# Designing a minibinder against Drosophila PLK4

A proline in a loop, surrounded by basic and aromatic side chains, marks our site on the cryptic POLO box 1 (CPB1) domain of the Drosophila melanogaster kinase PLK4. We approach it with a helical minibinder of 94 residues.

Target sequence: EDRISVPPLNTKRLLPTRYKTKNAIMSILRNGEVVLEFLKFRPTYNEDRINDICRISDDGQRIIIYQPDPGRGLPVREQPPDLQIPSGDCVYNYDNLPSKHWKKYIYGARFVGLVKSK

Starting binder: SPLMERAFLRLVRAASRLIERHGPDNISDSPADDAIQDVLAENGIYSPEAFERLVGVARRRFGEYASPDEQALIVRMLSRAGENFAQAERERNQ

Folding the sequences together gives this model.
Amino acid sequence: EDRISVPPLNTKRLLPTRYKTKNAIMSILRNGEVVLEFLKFRPTYNEDRINDICRISDDGQRIIIYQPDPGRGLPVREQPPDLQIPSGDCVYNYDNLPSKHWKKYIYGARFVGLVKSK
Amino acid sequence: SPLMERAFLRLVRAASRLIERHGPDNISDSPADDAIQDVLAENGIYSPEAFERLVGVARRRFGEYASPDEQALIVRMLSRAGENFAQAERERNQ
Repeated sequence: EDRISVPPLNTKRLLPTRYKTKNAIMSILRNGEVVLEFLKFRPTYNEDRINDICRISDDGQRIIIYQPDPGRGLPVREQPPDLQIPSGDCVYNYDNLPSKHWKKYIYGARFVGLVKSK
Repeated sequence: SPLMERAFLRLVRAASRLIERHGPDNISDSPADDAIQDVLAENGIYSPEAFERLVGVARRRFGEYASPDEQALIVRMLSRAGENFAQAERERNQ
């Protein structure tokens, strides 16, 4: 299978929101961007930290996936971390998103779908 | 303590697996950090005091149980985890 199993998400007409679950914090920003903050427990901090960040454009076409501060992660705050330009190749299009990242995108698409269904 | 001995043996096994997978000269910091933090989480080692007990076991025992390559990786993993405990303390004091 060489394509992800969901259509591109979009956030047209959706209001900004932020929703916390056990494993992730999911946000729709004012500009329509979707931000997923994936959590991992870090025993050295004795708390969950942001381990991976997935940012998806409002039309679902541009995806940025990176690990902030590998080994430590970032603390959870009331807003997603500001985008820092990560080193390396971390920018993808919907059509070429590597299969190792499909679950992250699907998680975002499910979140947007749930927000639409309210 | 039996719990720290177990944690130490799991650390040796984790180091051995990384070396088998990547070769001893090709292990980047991120998988090494994840491996030791998984050992800490599995064994309830969430404080600097508990961590120092693990370090003590490692200092006494790793020459007996670990190859030179495993010893080098374990030293690196322990050193980086100790720095992370120290960083966590600095963040709490800010």

The proline is target Pro43. Each round makes substitutions in the baseline, the best binder so far. All structures and outcomes here are computed predictions, untested by experiment.

## Round 1

Binder Ala41, in helix 2, rests on target Pro43. What happens to predicted binding with Ala41 to Phe?

Result: It likely stays put, and the baseline stands. The ring touches target Phe41 as well as Pro43, but contacts with target Gly71 disappear, perhaps cancelling the gain.

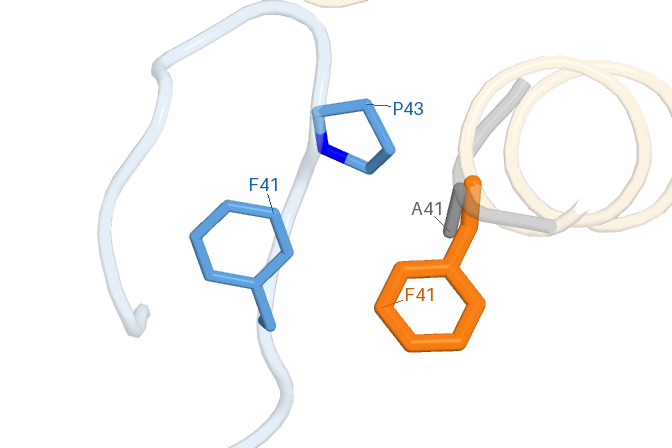
Ala41 to Phe beside target Phe41 and Pro43, with the old side chain gray, the new one orange and target residues blue. Here and below, any dashes link polar atoms that lie close in one sampled model; the text follows the consensus of the predictions, so the two can differ.

## Round 2

Binder Asp33, in helix 2, lies against target Gly71. Is the Asp33 to Gln variant predicted to bind less well than the baseline?

Result: No, it is predicted to bind better, and becomes the baseline. Glutamine touches the same glycine, so the contacts do not explain the gain.

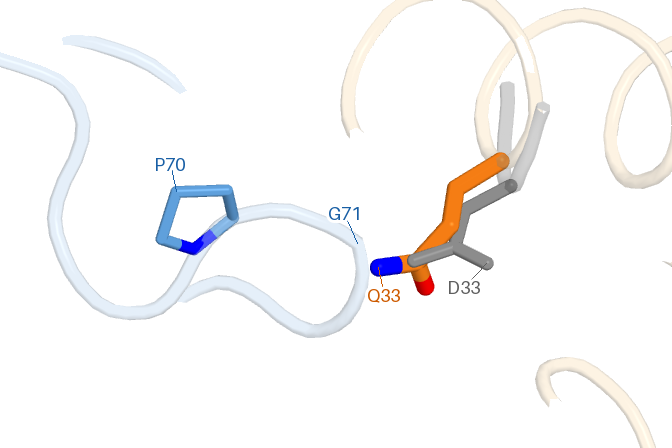
Asp33 to Gln beside target Pro70 and Gly71.

## Round 3

Binder Gln37, in helix 2, touches target Pro43 and hydrogen-bonds to the backbone of target Gly71. How would you rate Gln37 to Asp?

Result: Most likely beneficial to predicted binding, and it is carried forward. Aspartate keeps the proline contact and forms a salt bridge with target Arg42, which plausibly outweighs the lost hydrogen bond.

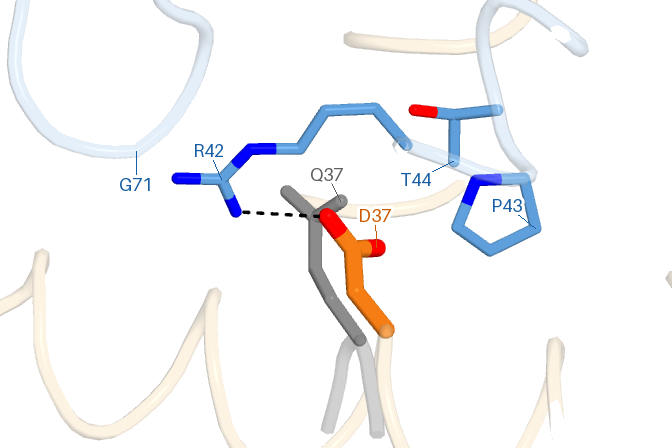
Gln37 to Asp with target Arg42, Pro43, Thr44 and Gly71.

## Round 4

Binder Asp37 now pairs with target Arg42 and touches Pro43. What happens to binding with Asp37 to Met?

Result: It is predicted to fall, so Asp37 stays. Methionine spreads across target Arg42, Pro43, Thr44 and Gly71, but broader contact apparently cannot replace the charge pair.

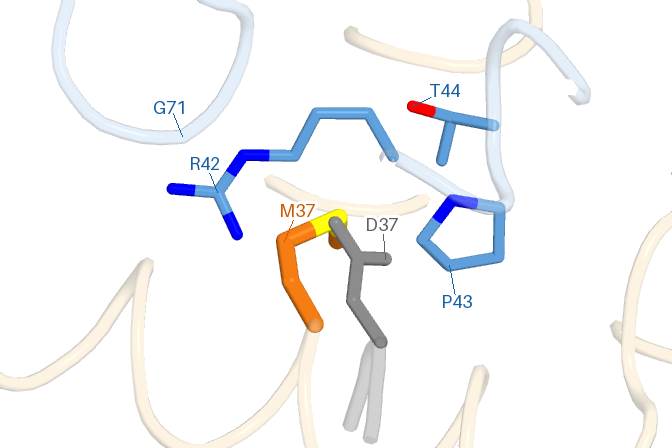
Asp37 to Met with target Arg42, Pro43, Thr44 and Gly71.

## Round 5

Binder Phe85, in helix 4, leans on target Thr44. Should we expect Phe85 to Asn to bind less well than the baseline?

Result: Yes, predicted binding is far weaker, and Phe85 stays. Asparagine makes a backbone-to-backbone hydrogen bond with that threonine, while binder Glu91 loses its salt bridge to target Arg49. A small polar side chain probably cannot replace the ring's packing.

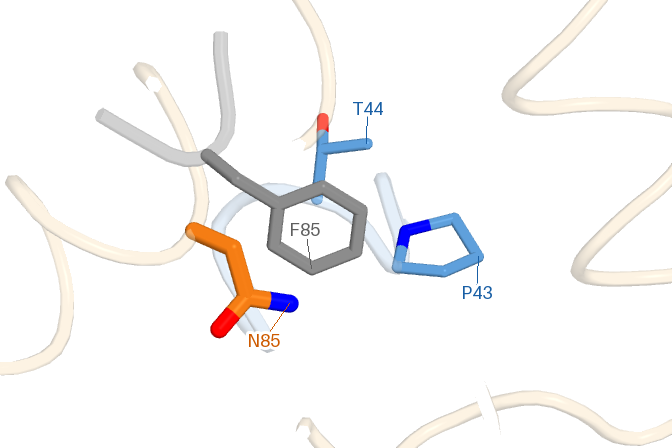
Phe85 to Asn beside target Pro43 and Thr44.

## Round 6

Binder Gln33 touches target Gly71. How would you rate Gln33 to Asp, which restores the starting residue?

Result: Most likely neutral for predicted binding, so Gln33 remains. Aspartate still meets the glycine. Glutamine's earlier advantage is not evident with binder Asp37 present, suggesting that it depends on context.

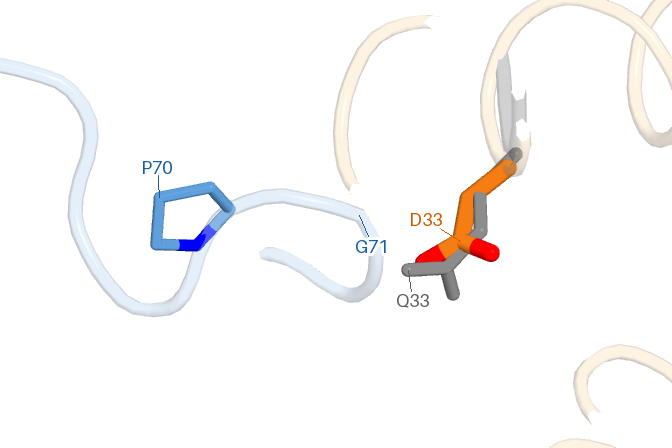
Gln33 to Asp beside target Pro70 and Gly71.

## Round 7

Binder Ala88, in helix 4, sits against target Tyr45. What happens to binding with Ala88 to Trp?

Result: It is predicted to drop sharply, and Ala88 stays. The binder can no longer be placed reliably on the target. Tryptophan may be too large for a space that suits a methyl group.

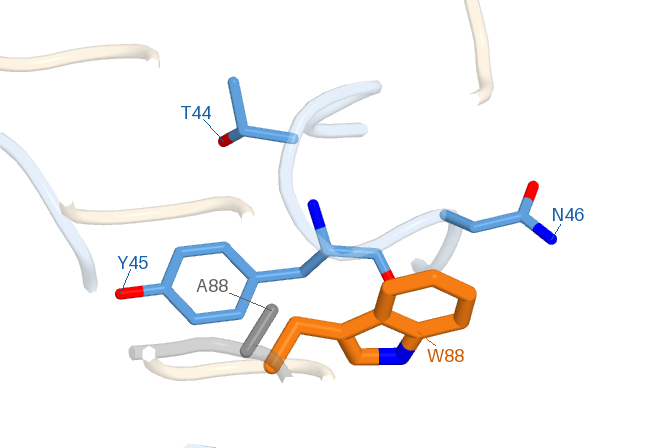
Ala88 to Trp with target Thr44, Tyr45 and Asn46.

## Round 8

Binder Tyr46, in a loop, touches target Phe41 and Pro43, while binder Asn84, in helix 4, touches target Thr44 and Arg72. With Tyr46 to Asn and Asn84 to Trp, is binding expected to be weaker than the baseline's?

Result: Yes, far weaker in the prediction, and both are discarded. No dependable binding arrangement emerges. Losing one ring or crowding in the other could be responsible.

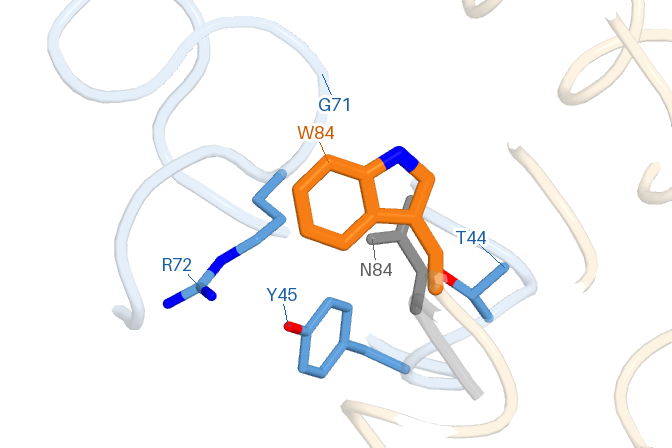
Asn84 to Trp with target Thr44, Tyr45, Gly71 and Arg72.

## Round 9

Binder Gln87, in helix 4, only grazes target Tyr45 and Arg72. How would you rate Gln87 to Glu?

Result: Most likely harmful to predicted binding, so Gln87 stays. Glutamate brushes the tyrosine and forms no salt bridge with the arginine. Binder Glu91 ends up near target Glu47, so repulsion may contribute, although the same approach occurs in round 1 without a net penalty.

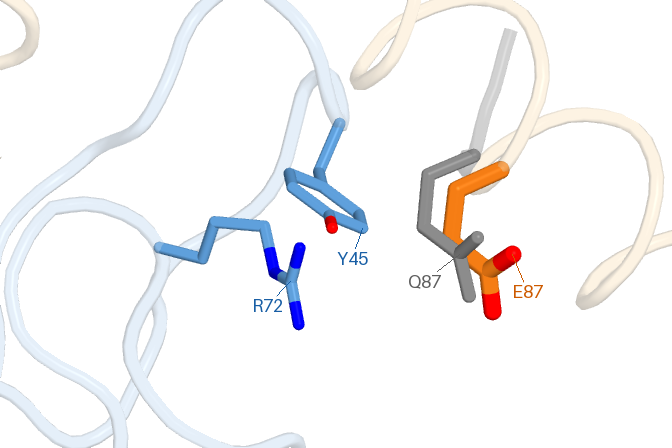
Gln87 to Glu beside target Tyr45 and Arg72.

## Round 10

Binder Asp37 pairs with target Arg42, binder Tyr46 meets target Phe41, and both touch target Pro43. What happens to binding with Asp37 to Asn plus Tyr46 to Asn?

Result: It is expected to go down, and neither is kept. Both asparagines touch the proline, and binder Asn46 hydrogen-bonds to target Asn46. The lost salt bridge at position 37 is a plausible cause, though this pair cannot isolate it.

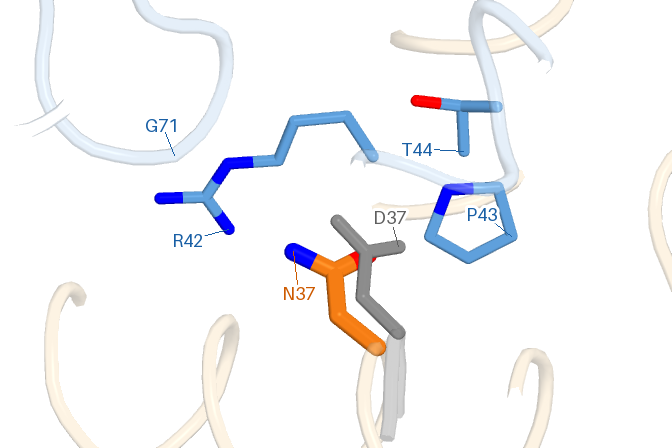
Asp37 to Asn, one of the paired substitutions, with target Arg42, Pro43, Thr44 and Gly71.

## Round 11

Take binder Asp37 again, with its contacts to target Arg42 and Pro43. Is Asp37 to Asn alone predicted to bind less well than the baseline?

Result: Yes, modelled binding is weaker, and Asp37 stays. Asparagine keeps the proline contact but loses the salt bridge. Since the two side chains are similar in size, charge probably explains why aspartate also beats glutamine and methionine.

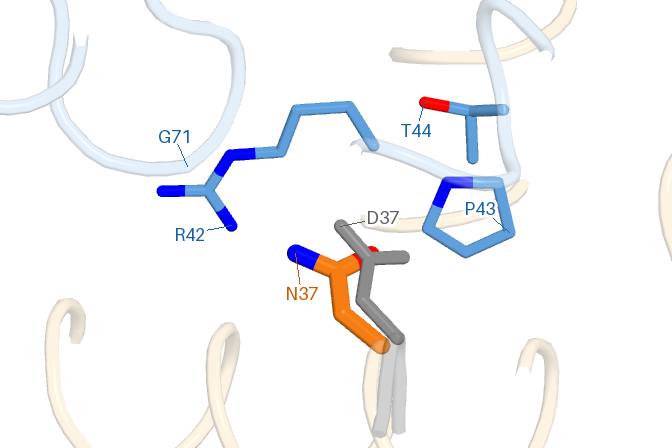
Asp37 to Asn with target Arg42, Pro43, Thr44 and Gly71.

## Round 12

Binder Gln33 rests against target Gly71. How would you rate Gln33 to His?

Result: Most likely neutral for predicted binding, and the baseline is unchanged. Histidine keeps the contact. Glycine offers only backbone to lean on, which may explain why several side chains serve here.

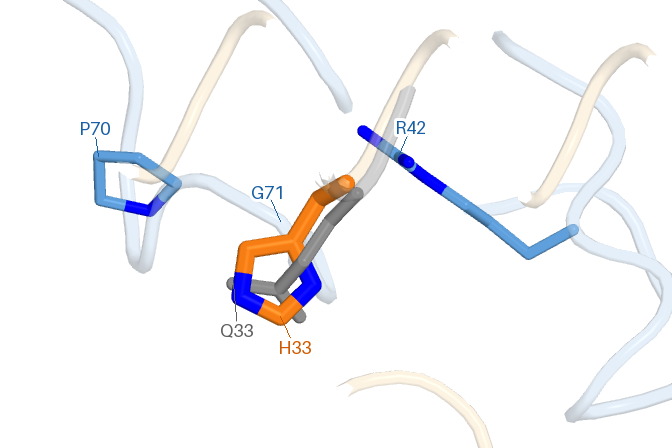
Gln33 to His with target Arg42, Pro70 and Gly71.

## Round 13

Binder Asp38, in helix 2, forms a salt bridge with target Lys40, and binder Ala88 touches target Tyr45. What happens to binding with Asp38 to Gln plus Ala88 to Tyr?

Result: It is predicted to fall steeply, and both are dropped. The modelled complex is too uncertain to read contacts from. Bulk at position 88 echoes round 7, but removing the charge may also hurt.

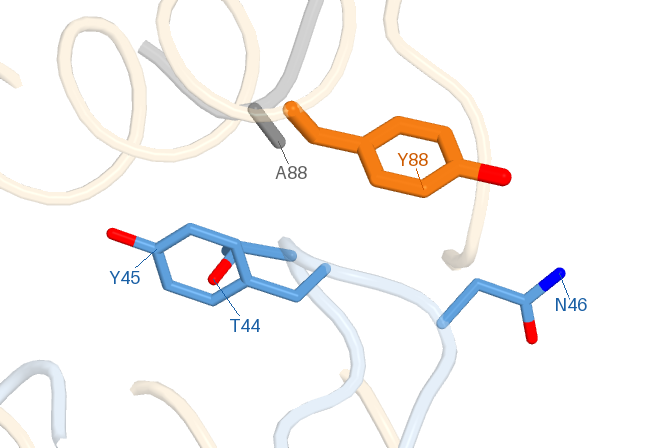
Ala88 to Tyr with target Thr44, Tyr45 and Asn46.

## Round 14

Binder Asn84 lies against target Thr44 and Arg72. Is Asn84 to Arg expected to bind less well than the baseline?

Result: Yes, it is predicted to bind far less well, so Asn84 stays. The binder finds no reliable placement. A long, positive side chain may crowd this spot and repel the target's arginine, and crowding could also account for round 8.

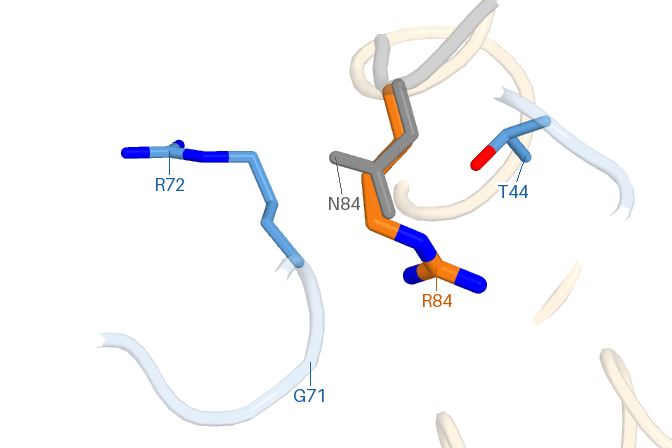
Asn84 to Arg with target Thr44, Gly71 and Arg72.

## Round 15

Binder Ile27, in a loop, and Phe62, in helix 3, make no lasting contact with the target. How would you rate Ile27 to Val together with Phe62 to Ile?

Result: Most likely slightly beneficial to predicted binding, and both join the baseline. Neither new residue engages the target, but binder Gln87 now touches target Arg72, and binder Glu91 touches and hydrogen-bonds to target Tyr45. A subtle shift within the binder may be responsible, though neither substitution can be credited alone.

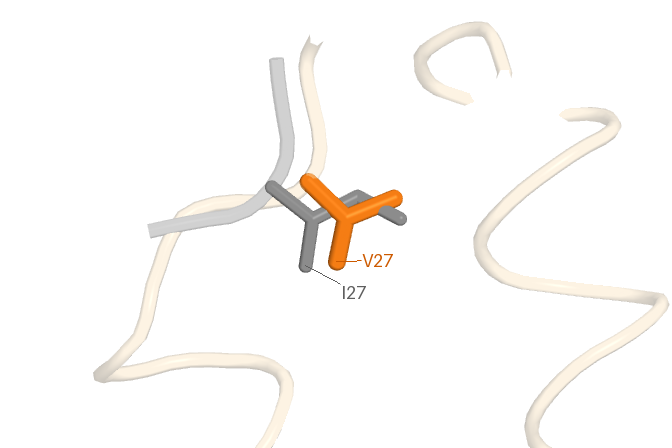
Ile27 to Val, with no target residue near enough to draw.

## Round 16

Binder Gln33 touches target Gly71, and binder Ala88 touches target Tyr45. What happens to binding with Gln33 to Ser plus Ala88 to Arg?

Result: It is expected to drop greatly, and neither is kept. Both contacts persist, and arginine hydrogen-bonds to the backbone of target Thr44. However, binder Asn84 leaves target Arg72, and binder Glu91 loses its hydrogen bond to target Tyr45. Earlier rounds make bulk at position 88 the likelier cause, although serine is not tested alone.

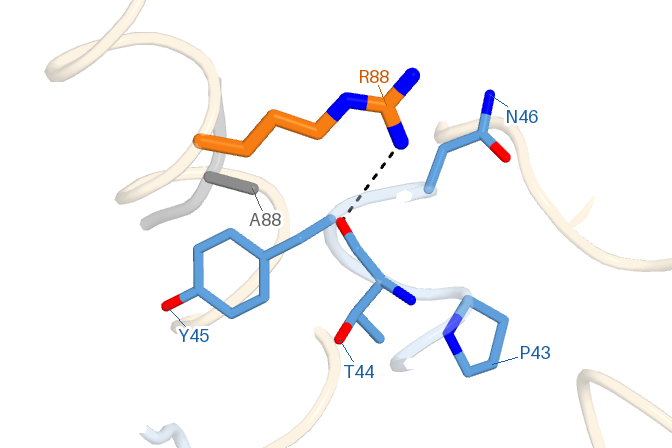
Ala88 to Arg with target Pro43, Thr44, Tyr45 and Asn46.

## What this target wants

The best design comes from round 15 and carries Ile27 to Val, Asp33 to Gln, Gln37 to Asp and Phe62 to Ile. It is predicted to bind far better than the start, with moderate confidence in its modelled interface.

Final binder: SPLMERAFLRLVRAASRLIERHGPDNVSDSPAQDAIDDVLAENGIYSPEAFERLVGVARRRIGEYASPDEQALIVRMLSRAGENFAQAERERNQ

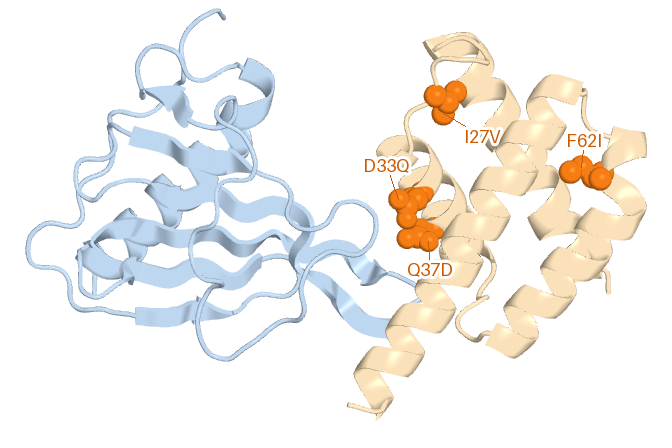
The final complex, with the target pale blue, the binder pale orange and side chains that differ from the start as orange spheres.

The predictions favor an acidic face on binder helix 2, where Asp34 and Asp37 pair with target Arg42, and binder Asp38 with target Lys40. The evidence is strongest at position 37, where every uncharged alternative tried does worse. Binder Leu40, Ala41 and Tyr46 supply nonpolar contact around target Pro43, while binder position 33 tolerates several polar side chains.

On binder helix 4, the predictions favor a compact Asn84 against target Thr44 and Arg72, an aromatic Phe85, an uncharged Gln87 and a small Ala88 against target Tyr45, with binder Glu91 reaching target Arg49. They argue against large side chains at 84 or 88, a small polar one at 85, an acid at 87 and losing the charge at 37, even when the substitution brings new contacts.